# Reading a minibinder interface on a DivIVA domain-containing protein

The binder covers a largely helical surface, edged by a loop, on a DivIVA domain-containing protein from Nonomuraea. Aromatic rings and small alanines make up much of this patch, with polar and acidic side chains alongside them.

Target sequence: MRSGYDPVEVDALIGRIESTLGRGPHLLEPVTADEVRTATFRAKRGGYQETAVDFALEAFVVALEAQAKRPIRLAMAEPTGEMLREQWFEQQAARVERVAFRPGRMGTGYNEDEIDAFLDRIVATLRGTTDYPVTAKEVREAKFSTVMFKAGYLIADVDSFLAGIADVLEQRAL

The starting design is a 75-residue minibinder: GPDELIEKYGRAIDEAFASVPSPVIRQAFFQGVRNRAEEAFREFGFSQGEQARVFRALERRAKEAKERAERAARQ

Structure prediction before any mutation:
Amino acid sequence: MRSGYDPVEVDALIGRIESTLGRGPHLLEPVTADEVRTATFRAKRGGYQETAVDFALEAFVVALEAQAKRPIRLAMAEPTGEMLREQWFEQQAARVERVAFRPGRMGTGYNEDEIDAFLDRIVATLRGTTDYPVTAKEVREAKFSTVMFKAGYLIADVDSFLAGIADVLEQRAL
Amino acid sequence: GPDELIEKYGRAIDEAFASVPSPVIRQAFFQGVRNRAEEAFREFGFSQGEQARVFRALERRAKEAKERAERAARQ
Repeated sequence: MRSGYDPVEVDALIGRIESTLGRGPHLLEPVTADEVRTATFRAKRGGYQETAVDFALEAFVVALEAQAKRPIRLAMAEPTGEMLREQWFEQQAARVERVAFRPGRMGTGYNEDEIDAFLDRIVATLRGTTDYPVTAKEVREAKFSTVMFKAGYLIADVDSFLAGIADVLEQRAL
Repeated sequence: GPDELIEKYGRAIDEAFASVPSPVIRQAFFQGVRNRAEEAFREFGFSQGEQARVFRALERRAKEAKERAERAARQ
């Protein structure tokens, strides 16, 4: 009987870790170093080798702790030169374009068309290709309808993502 | 010694890359290996030359393991 950690559970946690570190295409519920240290996974036949996952998670804990100590204001103040600032905002726009949200359940998700249209406005704002930019305040105050007869986008994922984008838009106004 | 770390962590890299296809997990795993090796360097007093030799060997091992895994995935 060769067990390892359930790949579905491991990949879900890794996705949250990547999102918290500002990597990858998804913005998911953030995770703390303590949550990663205490994470447990079901055993599954043919799952990921435990040592491989344990070593990877240790490295992520170090990264999460280093990020938690870095002032957010310093990170926002560190864009140097027009080229680096433009690259950073383009990177954020690309992240918005690629974002994927988990589906909602039992009609408890946001209307996908409304979210997609709002994200398009955000992308255009970050790229400077719109006469009608979205502000951080507008993002924080946005309201979206929910859907009954399909999953829609998971509300928690959308809300978490938009909160991060509001912070990015505040930095653009500086 | 250095050869023992290279043997130990080289096998761990091969096994990990065979078990886990994700580049994200592989990269984090390798950083974990580096962290553990650095602890051993401090504990046993490895010279800078010995440390560099260990890291070069482990990096080569990881590149080879990645290439093997990519070939297997294309079959």

The binder meets the target with its first two helices and the loop between them. Each step makes one or two changes to the reference, the best design so far. All structures and binding outcomes here come from prediction, and none has been measured.

## Step 1: Val20→Leu and Ala28→Leu

With Val20→Leu and Ala28→Leu, the modelled interaction gets much weaker. In the reference, the binder's loop residue Val20 rests on target Tyr48, while Ala28 in helix 2 lies against target Ala56 and Phe60. The variant cannot be placed reliably. Crowding is plausible, but either leucine could be responsible.

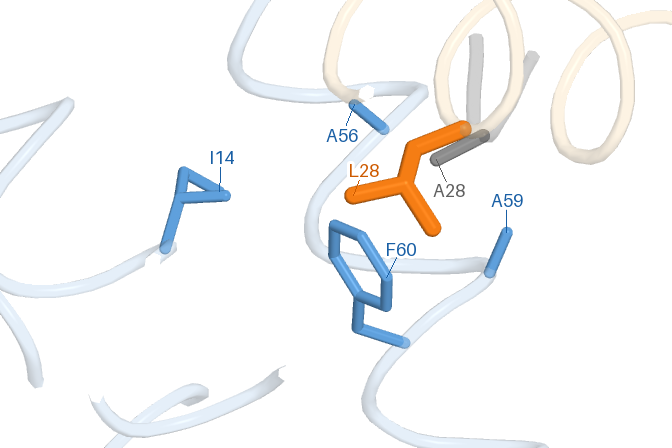
Ala28→Leu laid onto the reference pose near target Ile14, Ala56, Ala59 and Phe60, with the old side chain gray, the new one orange and target residues blue. Throughout, dashed lines are the polar contacts of just the one model drawn; the discussion ignores those that don't recur across predictions.

## Step 2: Val20→Leu and Val33→Tyr

Pairing Val20→Leu with Val33→Tyr also makes the modelled interaction far weaker. Binder Val33, in helix 2, normally contacts target Phe55, and the variant has no dependable binding position. The leucine shared with step 1 suggests limited room beside target Tyr48, though neither step isolates it.

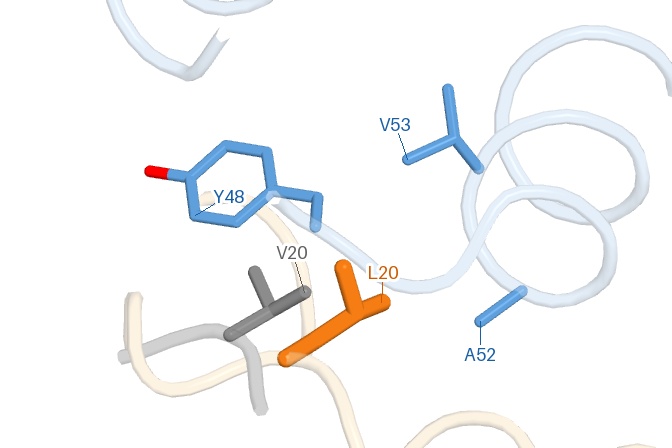
Val20→Leu beside target Tyr48, Ala52 and Val53.

## Step 3: Ala28→Arg and Gln31→Gly

Ala28→Arg and Gln31→Gly weaken the modelled interaction sharply, so the starting design remains the reference. No clear binding arrangement emerges. Arginine would bring a charge toward nonpolar target Ala56 and Phe60, while glycine removes the side chain that meets target Ala59 and may loosen helix 2.

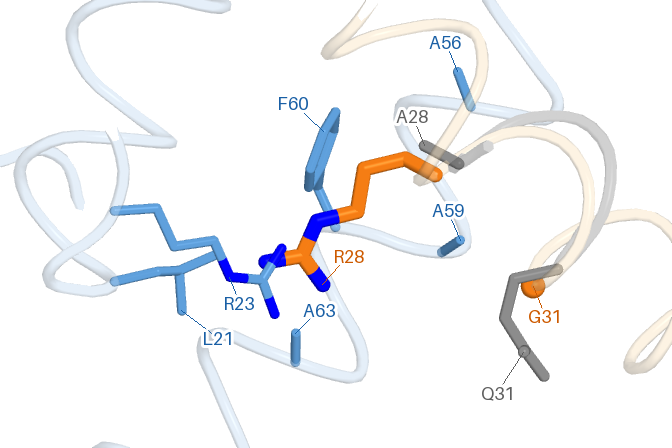
Ala28→Arg and Gln31→Gly overlaid on the reference pose, near target Ala56, Ala59 and Phe60.

## Step 4: Ala12→Met and Ile25→Val

After Ala12→Met and Ile25→Val, the modelled interaction gets stronger, and both changes enter the reference. In helix 1, Ala12 has no consistent target contact, whereas the longer, flexible methionine reaches target Phe55. In helix 2, Ile25 sits against target Ile14 and Tyr48, but the smaller valine only grazes Asp11, Ile14 and Ala56. The binder also shifts, so the gain could reflect the new nonpolar contact, a better seating, or both.

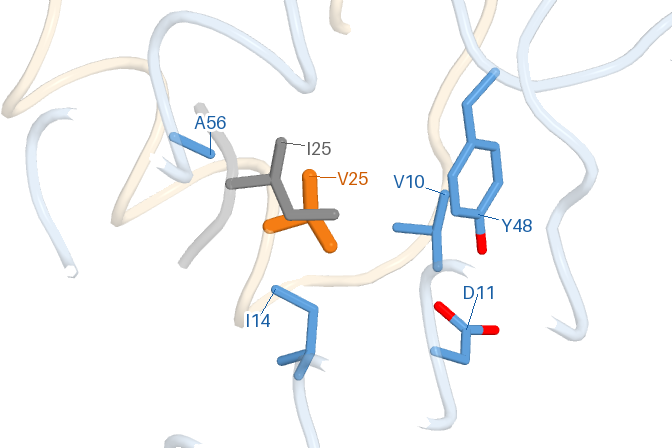
Ile25→Val among target Val10, Asp11, Ile14, Tyr48 and Ala56.

## Step 5: Ala16→Gln and Gly32→Val

Ala16→Gln with Gly32→Val gives a much weaker modelled interaction. Binder Ala16, in helix 1, faces target Ala52, and Gly32, in helix 2, skims target Phe55 and Ala59. Small residues let helices approach closely, so either replacement might hold the partners apart, although the variant's placement is too uncertain to tell.

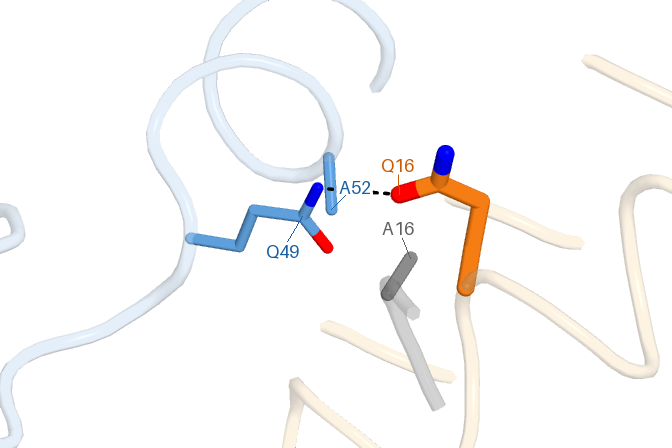
Ala16→Gln next to target Gln49 and Ala52.

## Step 6: Phe29→Val and Gly32→Met

When Phe29→Val accompanies Gly32→Met, the modelled interaction weakens greatly. The ring of binder Phe29, in helix 2, lies against target Ala52 and Phe55. Valine would cover less of that surface, and methionine may be too large for position 32. Without a trustworthy model of the complex, both remain inferences.

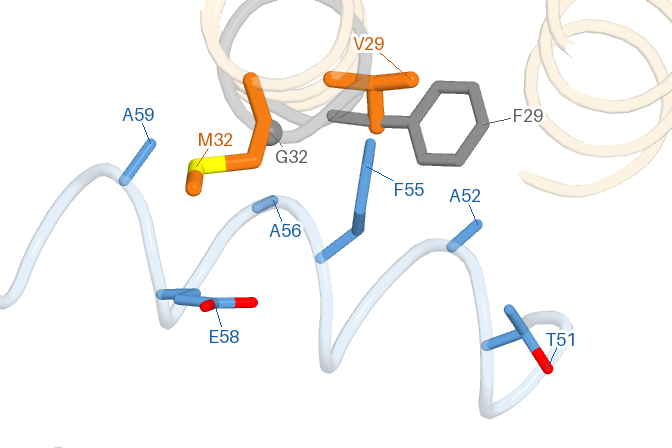
Phe29→Val and Gly32→Met with target Ala52, Phe55, Glu58 and Ala59.

## Step 7: Ser19→Gln and Gly32→Ser

Ser19→Gln and Gly32→Ser strengthen the modelled interaction, and both carry forward. In helix 1, Ser19 hydrogen-bonds to the backbone of target Gly47 and Gln49. Glutamine gives up those bonds and lies against target Arg2 and Gln49.

Where glycine makes only light contact, Ser32 presses on target Phe55 and hydrogen-bonds to its backbone and to Glu58. A small hydroxyl-bearing side chain seems well suited to this close approach. The binder shifts again, and its Val20 gains contact with target Gln49, but neither change can take sole credit for the improvement.

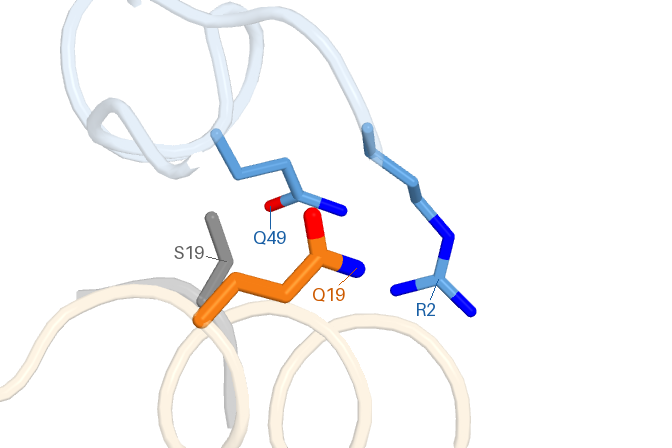
Ser19→Gln near target Arg2 and Gln49, with the old binder laid onto the new pose.

## Step 8: Val20→Thr

Val20→Thr alone makes the modelled interaction stronger and joins the reference. Threonine has nearly the shape of valine, with a hydroxyl replacing one methyl. It keeps the contact with target Tyr48, adds Ala52 and hydrogen-bonds to the backbone of Gln49.

Next door, binder Gln19 gains hydrogen bonds to the backbone of target Ser3 and Gly47, plus contact with Tyr48. The likely benefit is that exposed target backbone finds polar partners without extra bulk in the binder's loop.

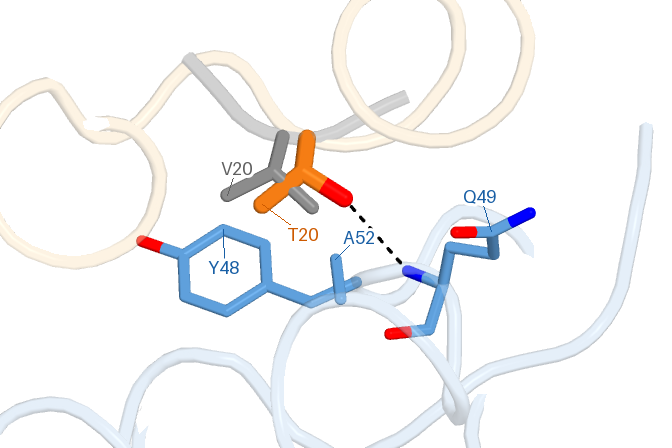
Val20→Thr beside target Tyr48, Gln49 and Ala52.

## Step 9: Glu15→Leu and Ala28→Trp

With Glu15→Leu and Ala28→Trp, the modelled interaction gets weaker, and neither is kept. Position 15, in helix 1, only brushes target Gln49 before and after. Tryptophan retains alanine's contacts with target Ala56 and Phe60 and adds Leu21, Ala59 and Ala63, while the backbone of binder Ala16 gains a hydrogen bond to target Gln49. These contacts do not explain the loss: touching more of the target need not improve predicted binding.

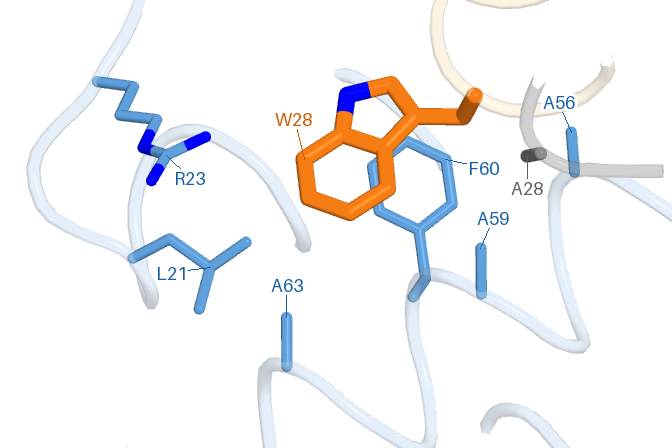
Ala28→Trp among target Leu21, Arg23, Ala56, Ala59, Phe60 and Ala63.

## Step 10: Val25→Phe and Phe29→Arg

Val25→Phe and Phe29→Arg leave the modelled interaction far weaker. By now, binder Val25 nestles among target Tyr48, Ala52 and Val53, where a ring may not fit. Arginine, meanwhile, replaces the aromatic partner of target Phe55 with a flexible, charged chain. Either could explain why no convincing complex is predicted.

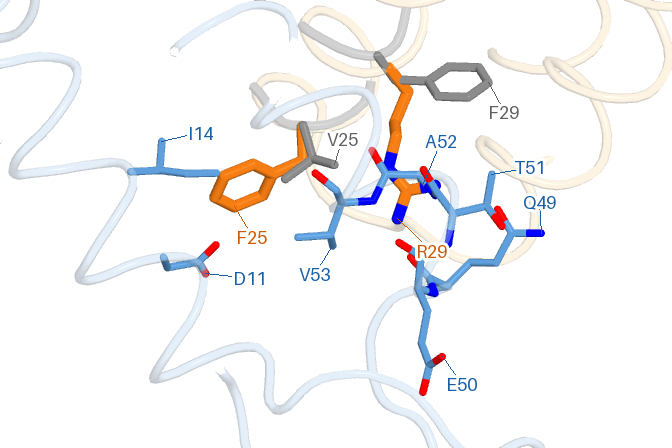
Val25→Phe and Phe29→Arg superimposed on the reference pose, near target Ile14, Thr51, Ala52 and Val53.

## Step 11: Phe29→Leu

Phe29→Leu by itself weakens the modelled interaction severely. Leucine is still hydrophobic, yet the binder loses its well-defined placement. Target Ala52 and Phe55 appear to need the reach or flat face of phenylalanine, beyond simple nonpolar character.

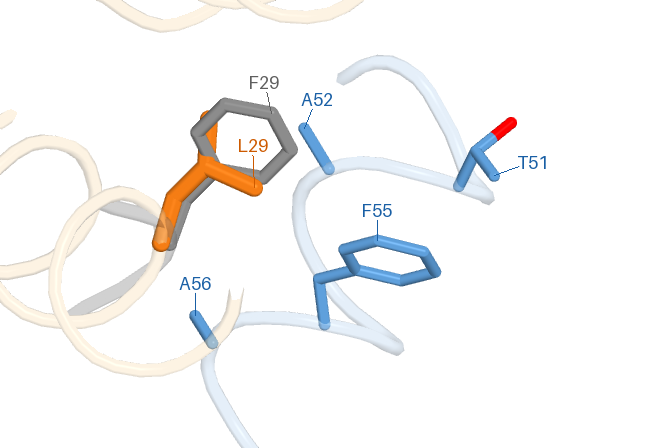
Phe29→Leu with target Thr51, Ala52, Phe55 and Ala56.

## Step 12: Ala16→Leu and Arg36→Val

Combining Ala16→Leu and Arg36→Val produces a much weaker modelled interaction. Binder Arg36, in helix 2, lies along target Phe55 and forms a salt bridge with Glu58, which valine cannot do. Leucine may also crowd target Ala52. The binding geometry becomes uncertain, and the two effects cannot be separated.

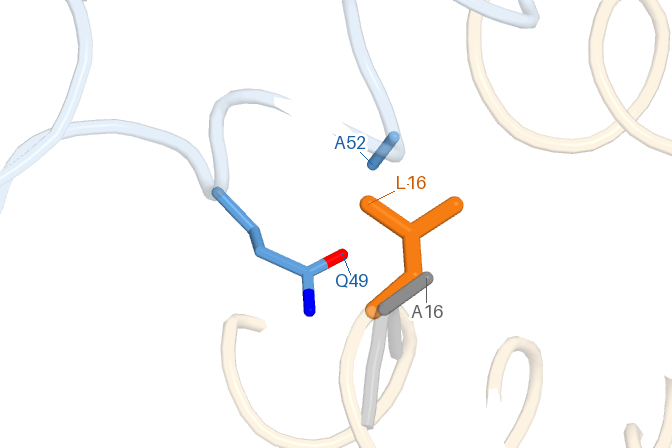
Ala16→Leu laid onto the reference pose beside target Gln49 and Ala52.

## Step 13: Val25→Met and Arg36→Pro

Following Val25→Met and Arg36→Pro, the modelled interaction is far weaker, with no reliable docking position. Methionine may overfill the space by target Tyr48, Ala52 and Val53. Proline forfeits the salt bridge to target Glu58 and, lacking a backbone amide hydrogen, could distort helix 2.

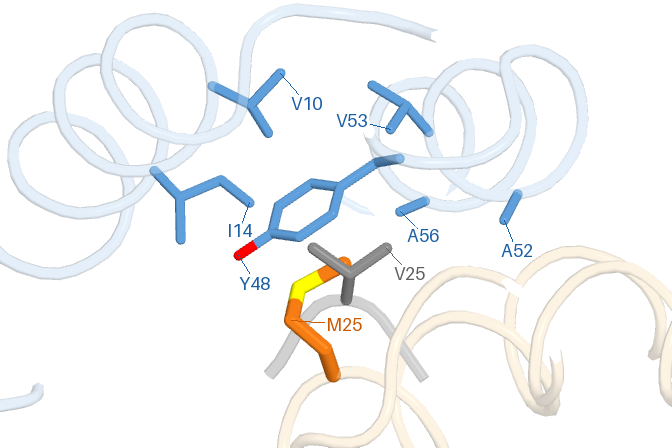
Val25→Met overlaid on the reference pose, near target Ile14, Tyr48, Ala52 and Val53.

## Step 14: Phe29→Trp

Phe29→Trp makes the modelled interaction much weaker. The side chain stays aromatic, but the binder no longer settles convincingly on the target. Taken with step 11, this suggests that the site at target Ala52 and Phe55 selects for size and shape, since a smaller and a larger replacement both fare badly.

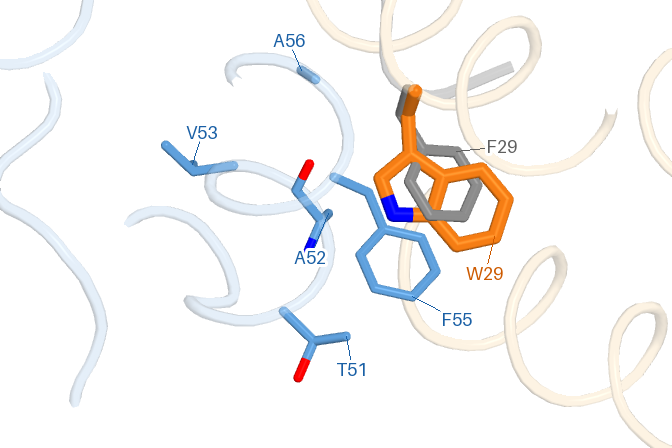
Phe29→Trp with target Thr51, Ala52, Val53, Phe55 and Ala56.

## Step 15: Ala16→Lys

With Ala16→Lys alone, the modelled interaction weakens greatly. A long, charged chain replaces the methyl facing target Ala52, and the binder's position becomes unclear. Glutamine and leucine here also belong to much poorer designs, so size is the simplest common explanation, though only lysine is tested alone.

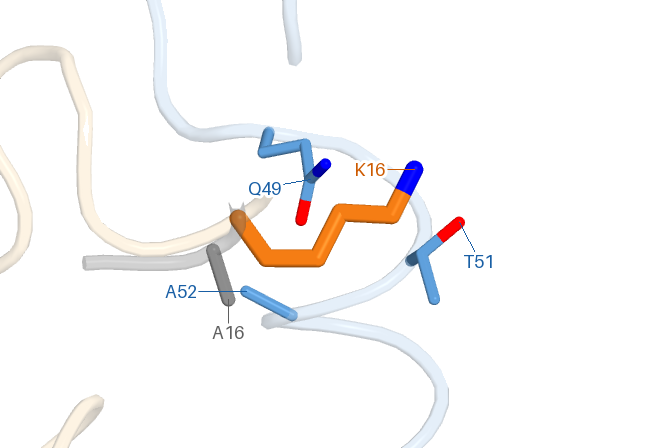
Ala16→Lys superimposed on the reference pose, near target Gln49, Thr51 and Ala52.

## Step 16: Glu15→Asn

Glu15→Asn leaves the modelled interaction essentially unchanged, and the reference keeps glutamate. Binder Glu15 hydrogen-bonds to target Gln49 in the starting design but now only grazes it, as does asparagine. Such a marginal contact probably contributes little.

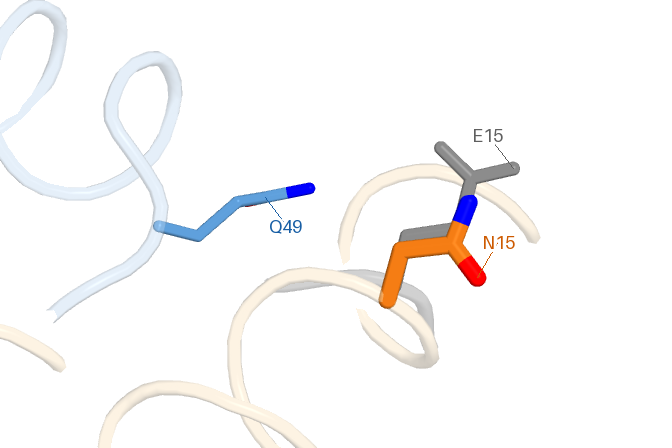
Glu15→Asn beside target Gln49.

## The resulting design

The best design is the one from step 8, carrying Ala12→Met, Ser19→Gln, Val20→Thr, Ile25→Val and Gly32→Ser. Its modelled interaction is far stronger than the starting design's, and its interface is predicted with confidence.

Final sequence: GPDELIEKYGRMIDEAFAQTPSPVVRQAFFQSVRNRAEEAFREFGFSQGEQARVFRALERRAKEAKERAERAARQ

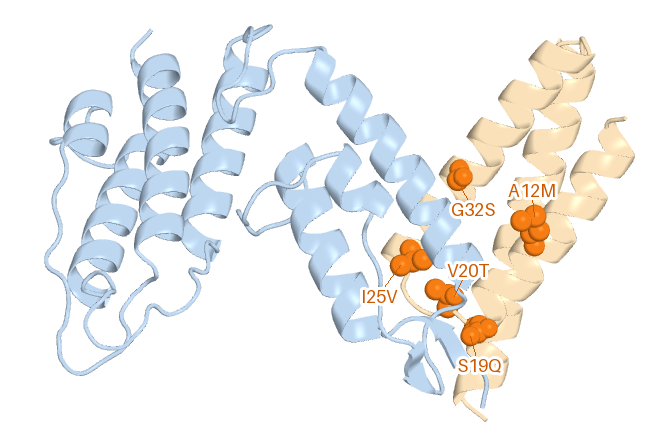
The whole final complex, with the target pale blue, the binder pale orange and side chains that differ from the start as orange spheres.

## What this target wants from a binder

The predictions favor a close fit around target Ala52 and Phe55. The clearest preferences are phenylalanine at binder position 29 and a small alanine at 16. Binder Met12, Ser32, Val33 and Arg36 also surround target Phe55, with the serine and arginine engaging Glu58, while compact Val25 and Ala28 cover neighboring nonpolar surface. Evidence for these six positions comes only from paired changes.

Along the target loop from Gly47 to Gln49, the predictions favor polar side chains that bond to backbone: threonine at binder position 20, supported by Gln19. Position 15 appears more tolerant. They disfavor replacing Phe29, even conservatively, or enlarging Ala16. Less directly, they argue against bulky residues at 20, 25, 28 and 32, and against giving up the salt bridge made by Arg36.